# A minibinder against a SET domain lysine methyltransferase

The binder covers a largely hydrophobic surface of the target, running from a leucine-rich helical patch, across strands bearing a tryptophan, to a loop with a phenylalanine and accessible backbone groups. The target is a SET domain-containing protein-lysine N-methyltransferase from Hyphomicrobiales, and the 67-residue minibinder meets it with its second and third helices.

Target sequence: MLSPKKAHTKADFDCNSAVDVKNVHGKGRGVFANVPFKAGDIIERAPTWGFDDVAKNLLDSTGLFEYYFIRHDRQLKNDPAAGYIVFGLISVVNHSFNPNAQIVWTDEDSGAWARIVAIKDINVDEEITHRYTNISAYPDTINFVE

Starting binder: SKKLEIFKSLVEEYRNTENLEEKIELAPEIIESGQLLYAEQRSEKIFQYQKSQTKEVIDDIVKSLKN

Predicted structure:
């Protein structure tokens, strides 16, 4: 059994933050707009670490698949990575089939970076969501709530 | 920082754990703690540290699963 997550106070995310992390009754944690965003705005960016296909397949058998991301922008060619740990708040953003944001990847000298970018206008206090790219790979027992 | 201390503590707990199922249960806590740590401290030094620790955990689990 996983240990209970420690509650995050507002102070942990107050400084220079365009977003807040809040508990959502019945959903766990989510990321919410603290300022308005327009379509095309970069909401957050974070560095990542990638692991290969062998590691990904083994991790999938353990339930760890919900803690990493898959890139579809260059997954199939010269990229040795099959999955990515994304560091930062992007990983807390919840899934929606009708999202207001999307993940956009950039490759820099320091490695791959993920950005979450608004795809429609987002009002203050609105939850930021994106569409998981590997949702069909999750076990049926995973409950994706709106 | 408080988030750095939490991350270090989880990694140390992992290192003192021998049971694979318990290691698998700890890994999400380490990953999530590292995600929050980076959000608090947006520095290349912190990123490289938490990446190396997270990589070590994941590689260890993968190695154990191959057996």
């Amino acid at each position: 059994m996983l240990s209970p997550k420690k509650a995050h106070t507002k102070a942990d995310f107050d400084c220079n933050s365009a977003v807040d992390v809040k508990n959502v009754h019945g959903k766990g944690r989510g990321v919410f707009a603290n300022v308005p965003f327009k379509a095309g705005d970069i909401i957050e960016r974070a560095p990542t670490w990638g692991f290969d296909d062998v590691a990904k397949n083994l991790l999938d058998s353990t339930g760890l698949f919900e803690y990493y991301f898959i890139r579809h922008d260059r997954q199939l060619k010269n990229d040795p990575a099959a999955g990515y740990i994304v560091f930062g708040l992007i990983s807390v953003v919840n899934h929606s089939f009708n999202p207001n944001a999307q993940i956009v990847w950039t490759d820099e000298d320091s490695g791959a970076w993920a950005r979450i970018v608004a795809i429609k206008d987002i009002n203050v206090d609105e939850e930021i969501t994106h569409r998981y790219t590997n949702i069909s790979a999750y076990p049926d027992t995973i409950n994706f709530v709106e | 920082s408080k988030k750095l201390e939490i991350f270090k503590s989880l990694v140390e707990e992992y290192r003192n754990t021998e049971n694979l199922e318990e290691k698998i249960e700890l890994a999400p806590e380490i990953i999530e703690s590292g995600q929050l740590l980076y959000a608090e401290q947006r520095s290349e030094k912190i990123f490289q540290y938490q990446k190396s620790q997270t990589k070590e955990v994941i590689d260890d689990i993968v190695k154990s699963l191959k057996n």

All structures and outcomes here are computed predictions, plausible but unverified by experiment. Each candidate is made from the incumbent, the best design so far.

## Around target F87 and W49

Following Q50V, the binder is predicted to bind much more tightly. Both side chains rest on target F87 from helix 3, and binder T54 now joins them there. Valine probably suits the aromatic ring better than a flexible, polar amide does. This candidate becomes the incumbent.

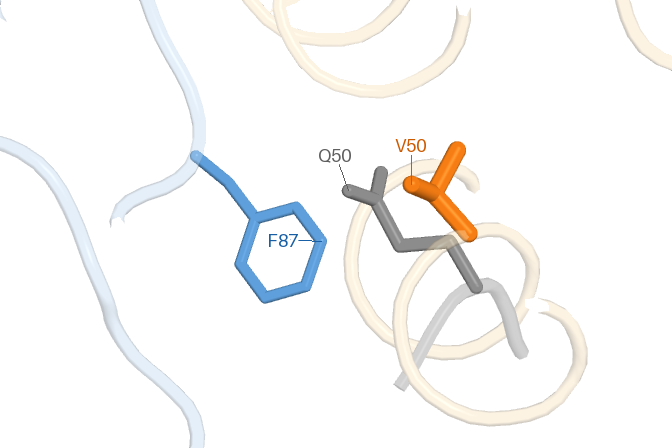
Q50V beside target F87, with the old side chain gray, the new one orange and target residues blue. The close-ups each come from a single predicted structure, whose polar contacts are dashed; the text counts only contacts that most of the models share.

For Y38W, K55W and L65E together, the prediction is much looser binding. In the incumbent, Y38 lies against target P47 and F87, K55 against target W49, and L65 against target L58 and T62. The candidate cannot be placed reliably, so contacts cannot explain the loss. The incumbent stays.

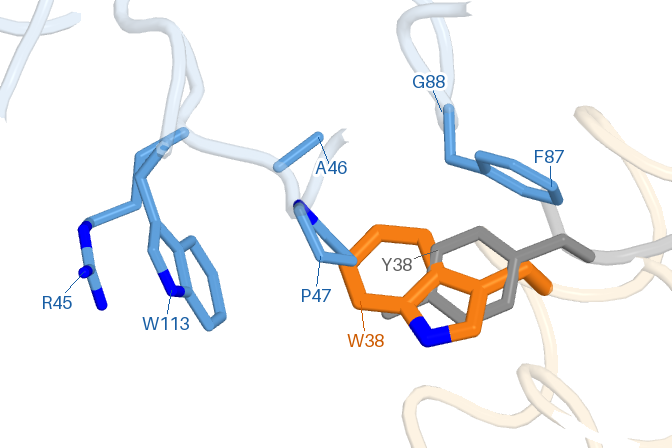
Y38W near target P47, F87 and G88.

Next come R42M, F47L and K66M. Predicted outcome: a large loss of affinity. M42 gives up the salt bridge to target E44, and L47 lets go of target P47 and F87, while M66 still touches target L58. The lost charge pair and ring are plausible causes, though neither is isolated. None is kept.

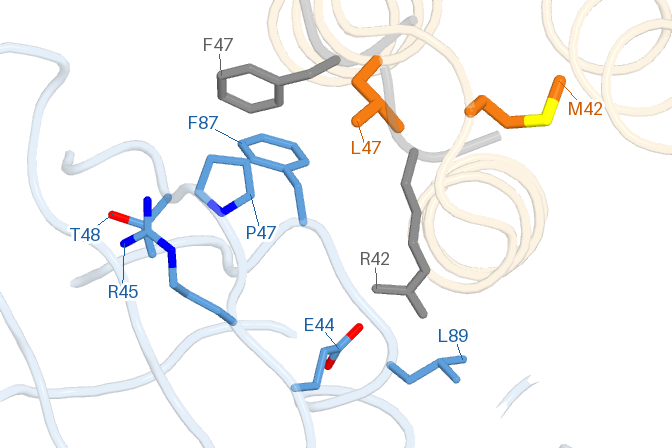
F47L and R42M near target E44, P47 and F87.

Following L36E, V50N and K55M, binding is expected to weaken greatly, and the candidate is dropped. E36 reaches target R29 and M55 touches target W49 and F87, but polar N50 leaves that phenylalanine. The binder shifts, and its Q35 loses a hydrogen bond to the backbone of target V86.

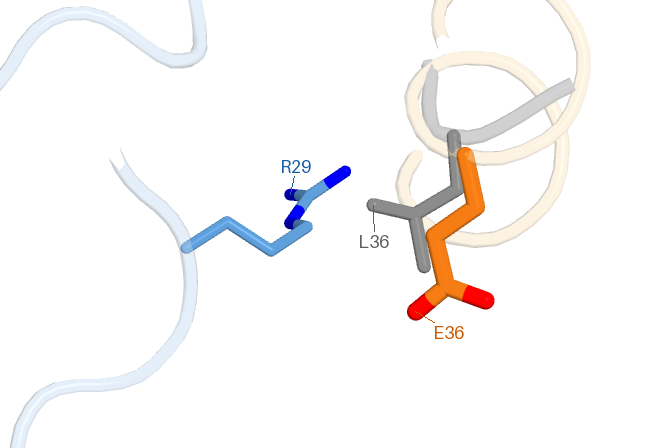
L36E beside target R29, with the old binder laid onto the new pose.

## Helix 2 over target L64 and Y67

With P28M, T54V and K55R, the modelled binder holds more tightly. M28 keeps proline's contacts with target L64 and Y67 and extends to G63. V54 adds target I85 to its F87 contact, while R55 stays on target W49. Broader nonpolar packing may explain the gain, and all three replacements carry forward.

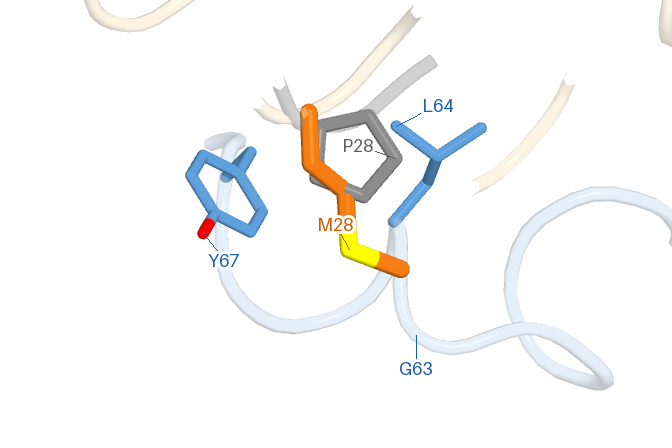
P28M against target G63, L64 and Y67.

The next candidate has M28P, E44D and V50L. Predicted outcome: a loss of affinity. Proline no longer reaches target G63, and binder I24 and I58 come off target L64. L50 still meets target F87, and binder position 44 makes no lasting contact either way. This suggests, without proving, that reach at position 28 matters. The incumbent stands.

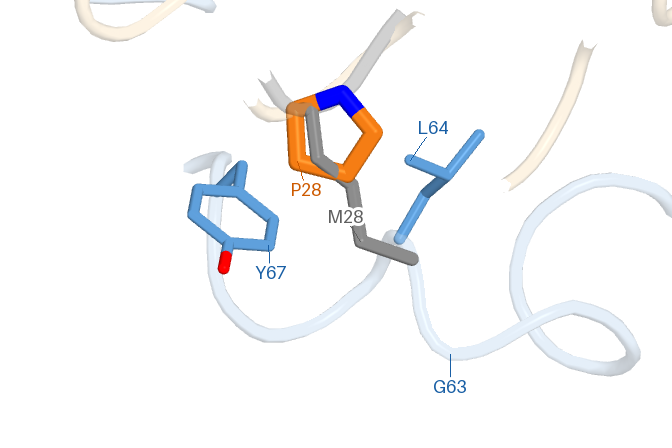
M28P against target G63, L64 and Y67.

## The target's 85–92 segment and its flanks

Following E32W, Q35H and K51I, the binder is predicted to bind far less tightly. W32 forfeits a salt bridge to target R29, and I51 leaves target W49 while gaining P47. H35 still hydrogen-bonds to the target loop, but the binder moves, perhaps to accommodate the larger rings. These replacements are discarded.

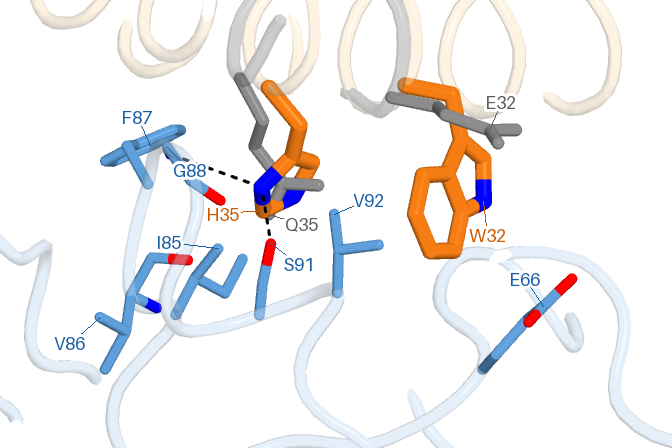
Q35H and E32W near target E66, V86, G88 and S91.

As for L36F, R55K and K66R, computed binding is tighter. L36 only grazes the target, whereas F36 settles against its V21, R29, L89 and V92. K55 stays on target W49, and R66 merely brushes target V54 and L58. The ring covering a mostly nonpolar patch is the likeliest explanation, although it is not tested alone. This is the new incumbent, with lysine restored at position 55.

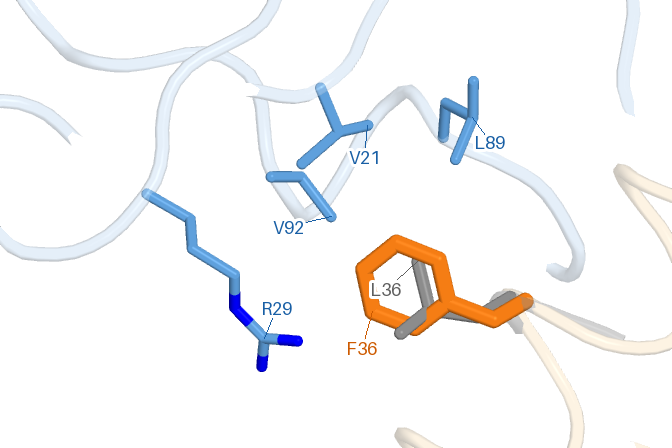
L36F among target V21, R29, L89 and V92.

I31L, K51T and V54K come next, with a large predicted loss of affinity. L31 loses target I85, T51 loses target W49, and K54 puts a charge beside target F87. The binder shifts, and its F36 parts from target L89 and V92, so the fit here may depend closely on shape. Nothing carries forward.

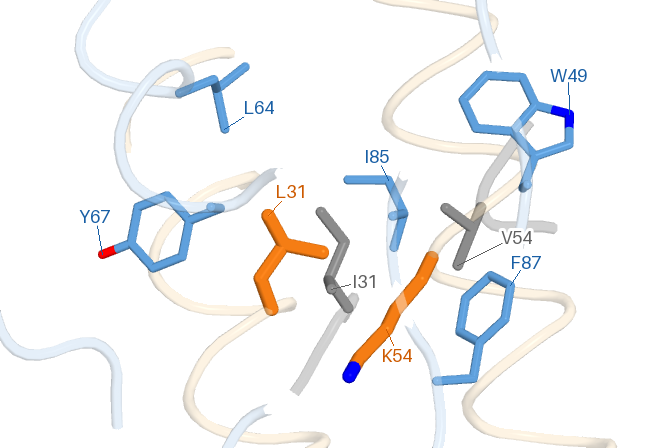
I31L and V54K near target Y67, I85 and F87.

Following A27G, E32K and L65E, much weaker binding is expected, and the incumbent remains. Glycine removes the methyl group that touches target L64. K32 reverses the charge that pairs with target R29, and E65 only skims target L58, where leucine packs. Each change could contribute.

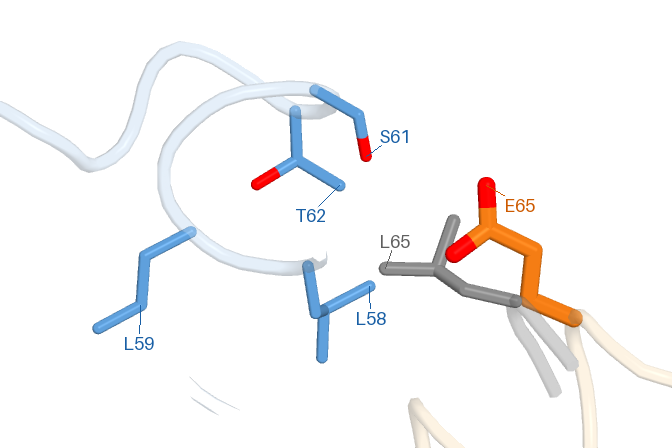
L65E near target L58, S61 and T62.

With I31W, Q35H and V62I, modelled binding is far looser. W31 and I62 keep their predecessors' partners, but H35 trades hydrogen bonds with target V86 and S91 for one to the G88 backbone. The binder also shifts, possibly from added bulk on helix 2. The candidate is set aside.

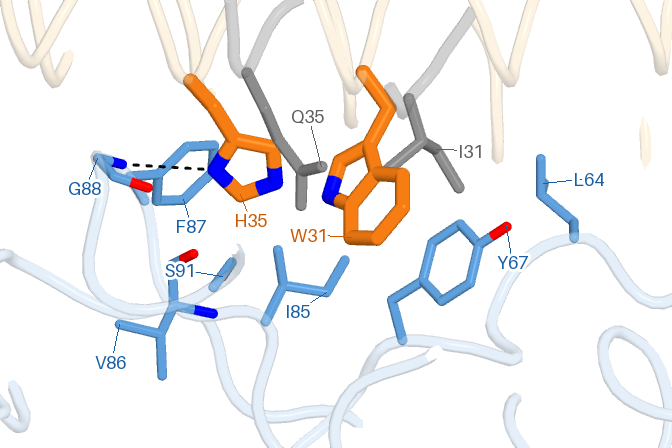
Q35H and I31W near target Y67, I85, V86, G88 and S91.

## The binder's connecting loop and the adjoining helices

R42W is tried alone. Predicted outcome: a loss of affinity. Tryptophan keeps contact with target C15 and adds N16, but cannot form arginine's salt bridge to target E44. The extra packing apparently does not repay the lost charge pair, and R42 stays.

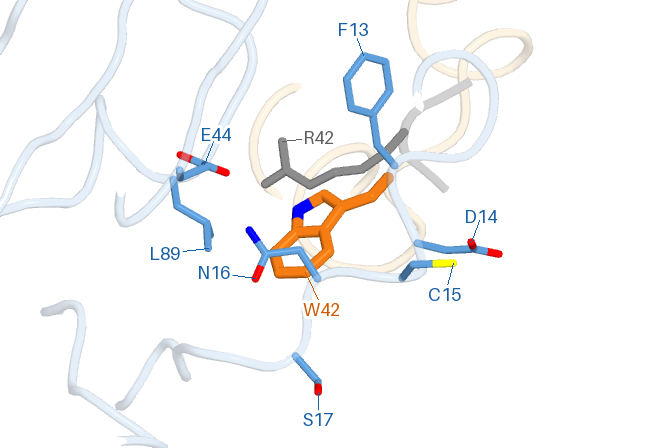
R42W near target C15, N16 and E44.

Following I31F, F47W and K51D, the binder is predicted to bind far more weakly. In the incumbent, I31 touches target Y67 and I85, F47 touches target P47, T48 and F87, and K51 spans target W49 and F87. Larger rings and a short acid may fit poorly, but no dependable pose exists to check this. None is retained.

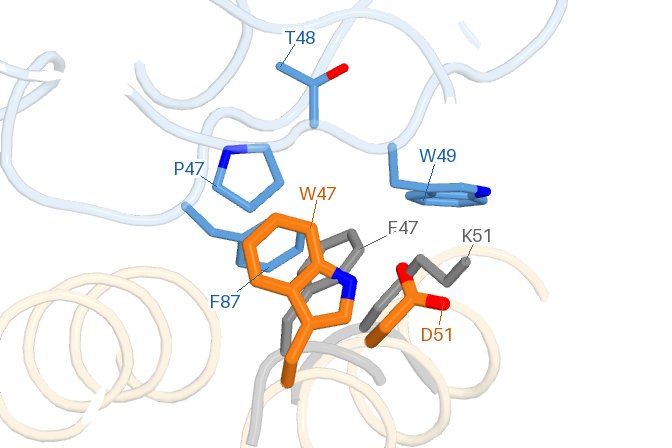
F47W and K51D near target P47, W49 and F87, with the candidate laid onto the incumbent's pose.

For Y38T, K55W and L65S, computed binding is much looser, and the incumbent holds. Threonine and serine offer less surface to target P47 and L58 respectively, while tryptophan adds bulk by target W49. The binder's placement is too uncertain to say which matters.

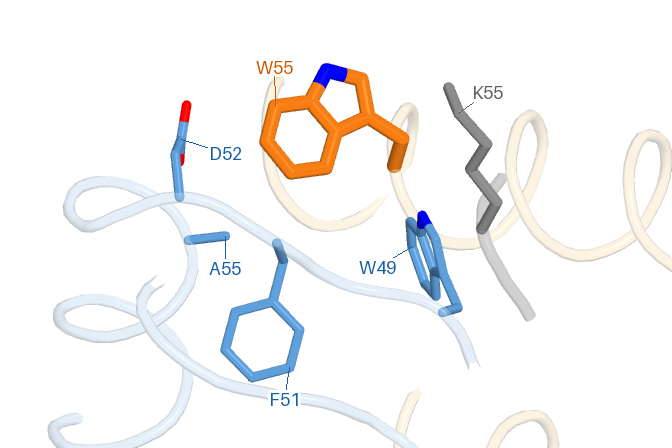
K55W near target W49, F51 and D52.

## Along both binding helices

Next are M28E, V50I and E56D, with essentially no predicted change in affinity. E28 reaches target G63, L64 and Y67 as methionine does, suggesting that length counts for more than hydrophobicity here. I50, beta-branched like valine, stays on target F87, and binder position 56 has no stable partner. The incumbent is kept.

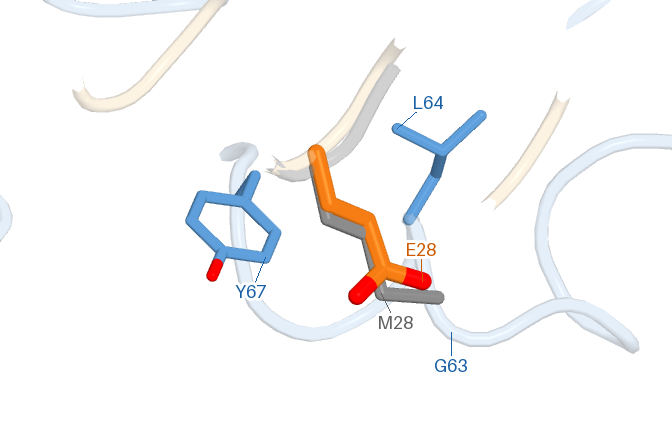
M28E against target G63, L64 and Y67.

Following E32Q, K51W and I61W, binding is expected to be far weaker. Glutamine lacks the charge that pairs with target R29, and tryptophans replace slimmer side chains on target W49 and L64. With no trustworthy pose, crowding is only a guess. The candidate is dropped.

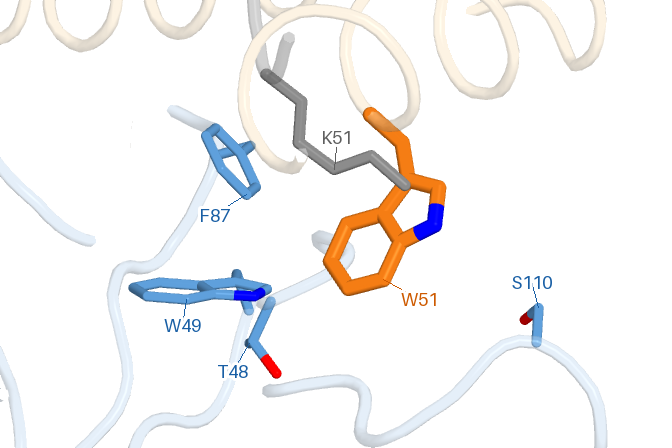
K51W near target T48, W49 and F87.

With D59L, the modelled binder holds about as tightly as the incumbent. Leucine rests on target W49, which aspartate hardly reaches, and binder I58 regains target L59. These added contacts bring no evident benefit, and D59 stays.

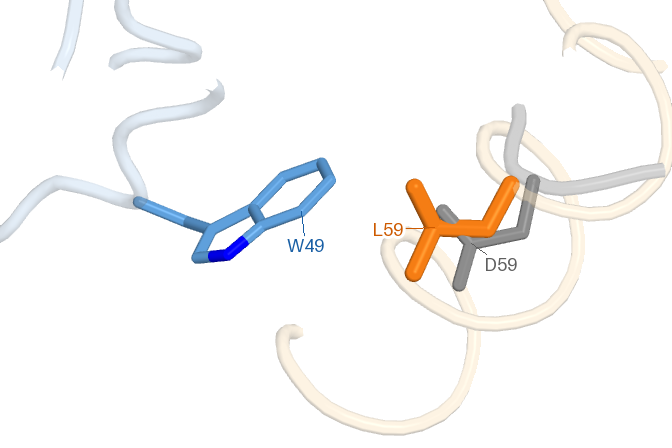
D59L beside target W49.

Q35N is tried alone. Predicted outcome: little or no change in affinity. The shorter amide hydrogen-bonds to the backbone of target G88 instead of to V86 and S91, and binder I31 loses target I85. The loop seems to accept either arrangement, and Q35 is retained.

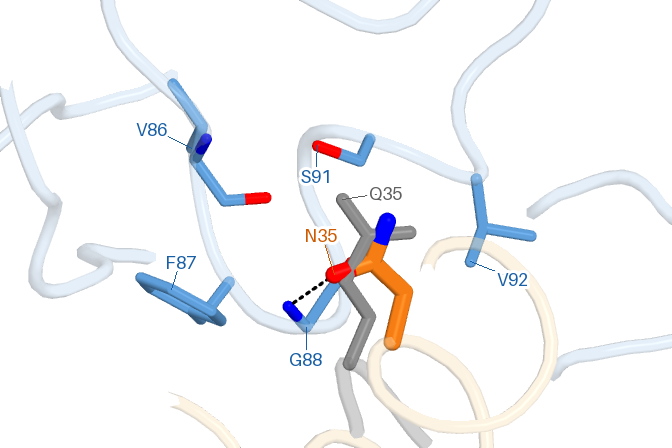
Q35N near target V86, G88 and S91.

## The whole interface

The best design carries P28M, L36F, Q50V, T54V and K66R, and is predicted to bind far more tightly than the start.

Final binder: SKKLEIFKSLVEEYRNTENLEEKIELAMEIIESGQFLYAEQRSEKIFQYVKSQVKEVIDDIVKSLRN

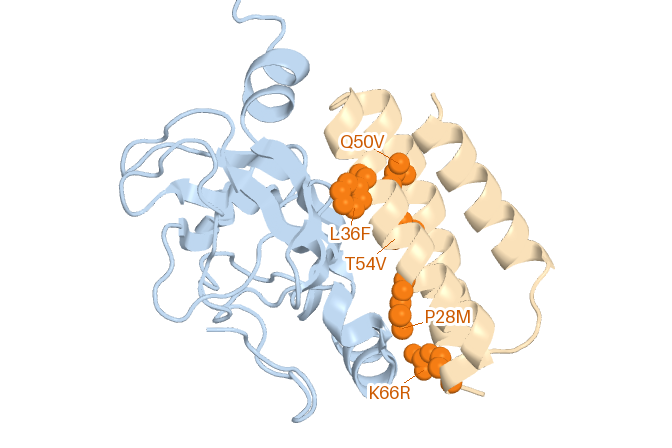
The final complex, with the target pale blue, the binder pale orange and side chains that differ from the start as orange spheres.

The predictions favor nonpolar packing around target F87, supplied by binder Y38, F47, V50 and V54. Valine at position 50 is the only isolated gain, and isoleucine appears tolerated. Grouped replacements point to phenylalanine at binder position 36, against target V21, L89 and V92, and to a long side chain at 28, over target G63, L64 and Y67. Binder I31, I58, I61, V62 and L65 extend the hydrophobic face, while K51 and K55 lie on target W49.

Among polar contacts, the predictions favor R42 opposite target E44, an amide at binder position 35 and, less certainly, E32 opposite target R29. They argue against breaking these charge pairs or putting polar residues at binder positions 50, 54 and 65. Rings at binder positions 31 and 35 and tryptophan at 51 or 55 also look best avoided, though these appear only alongside other replacements.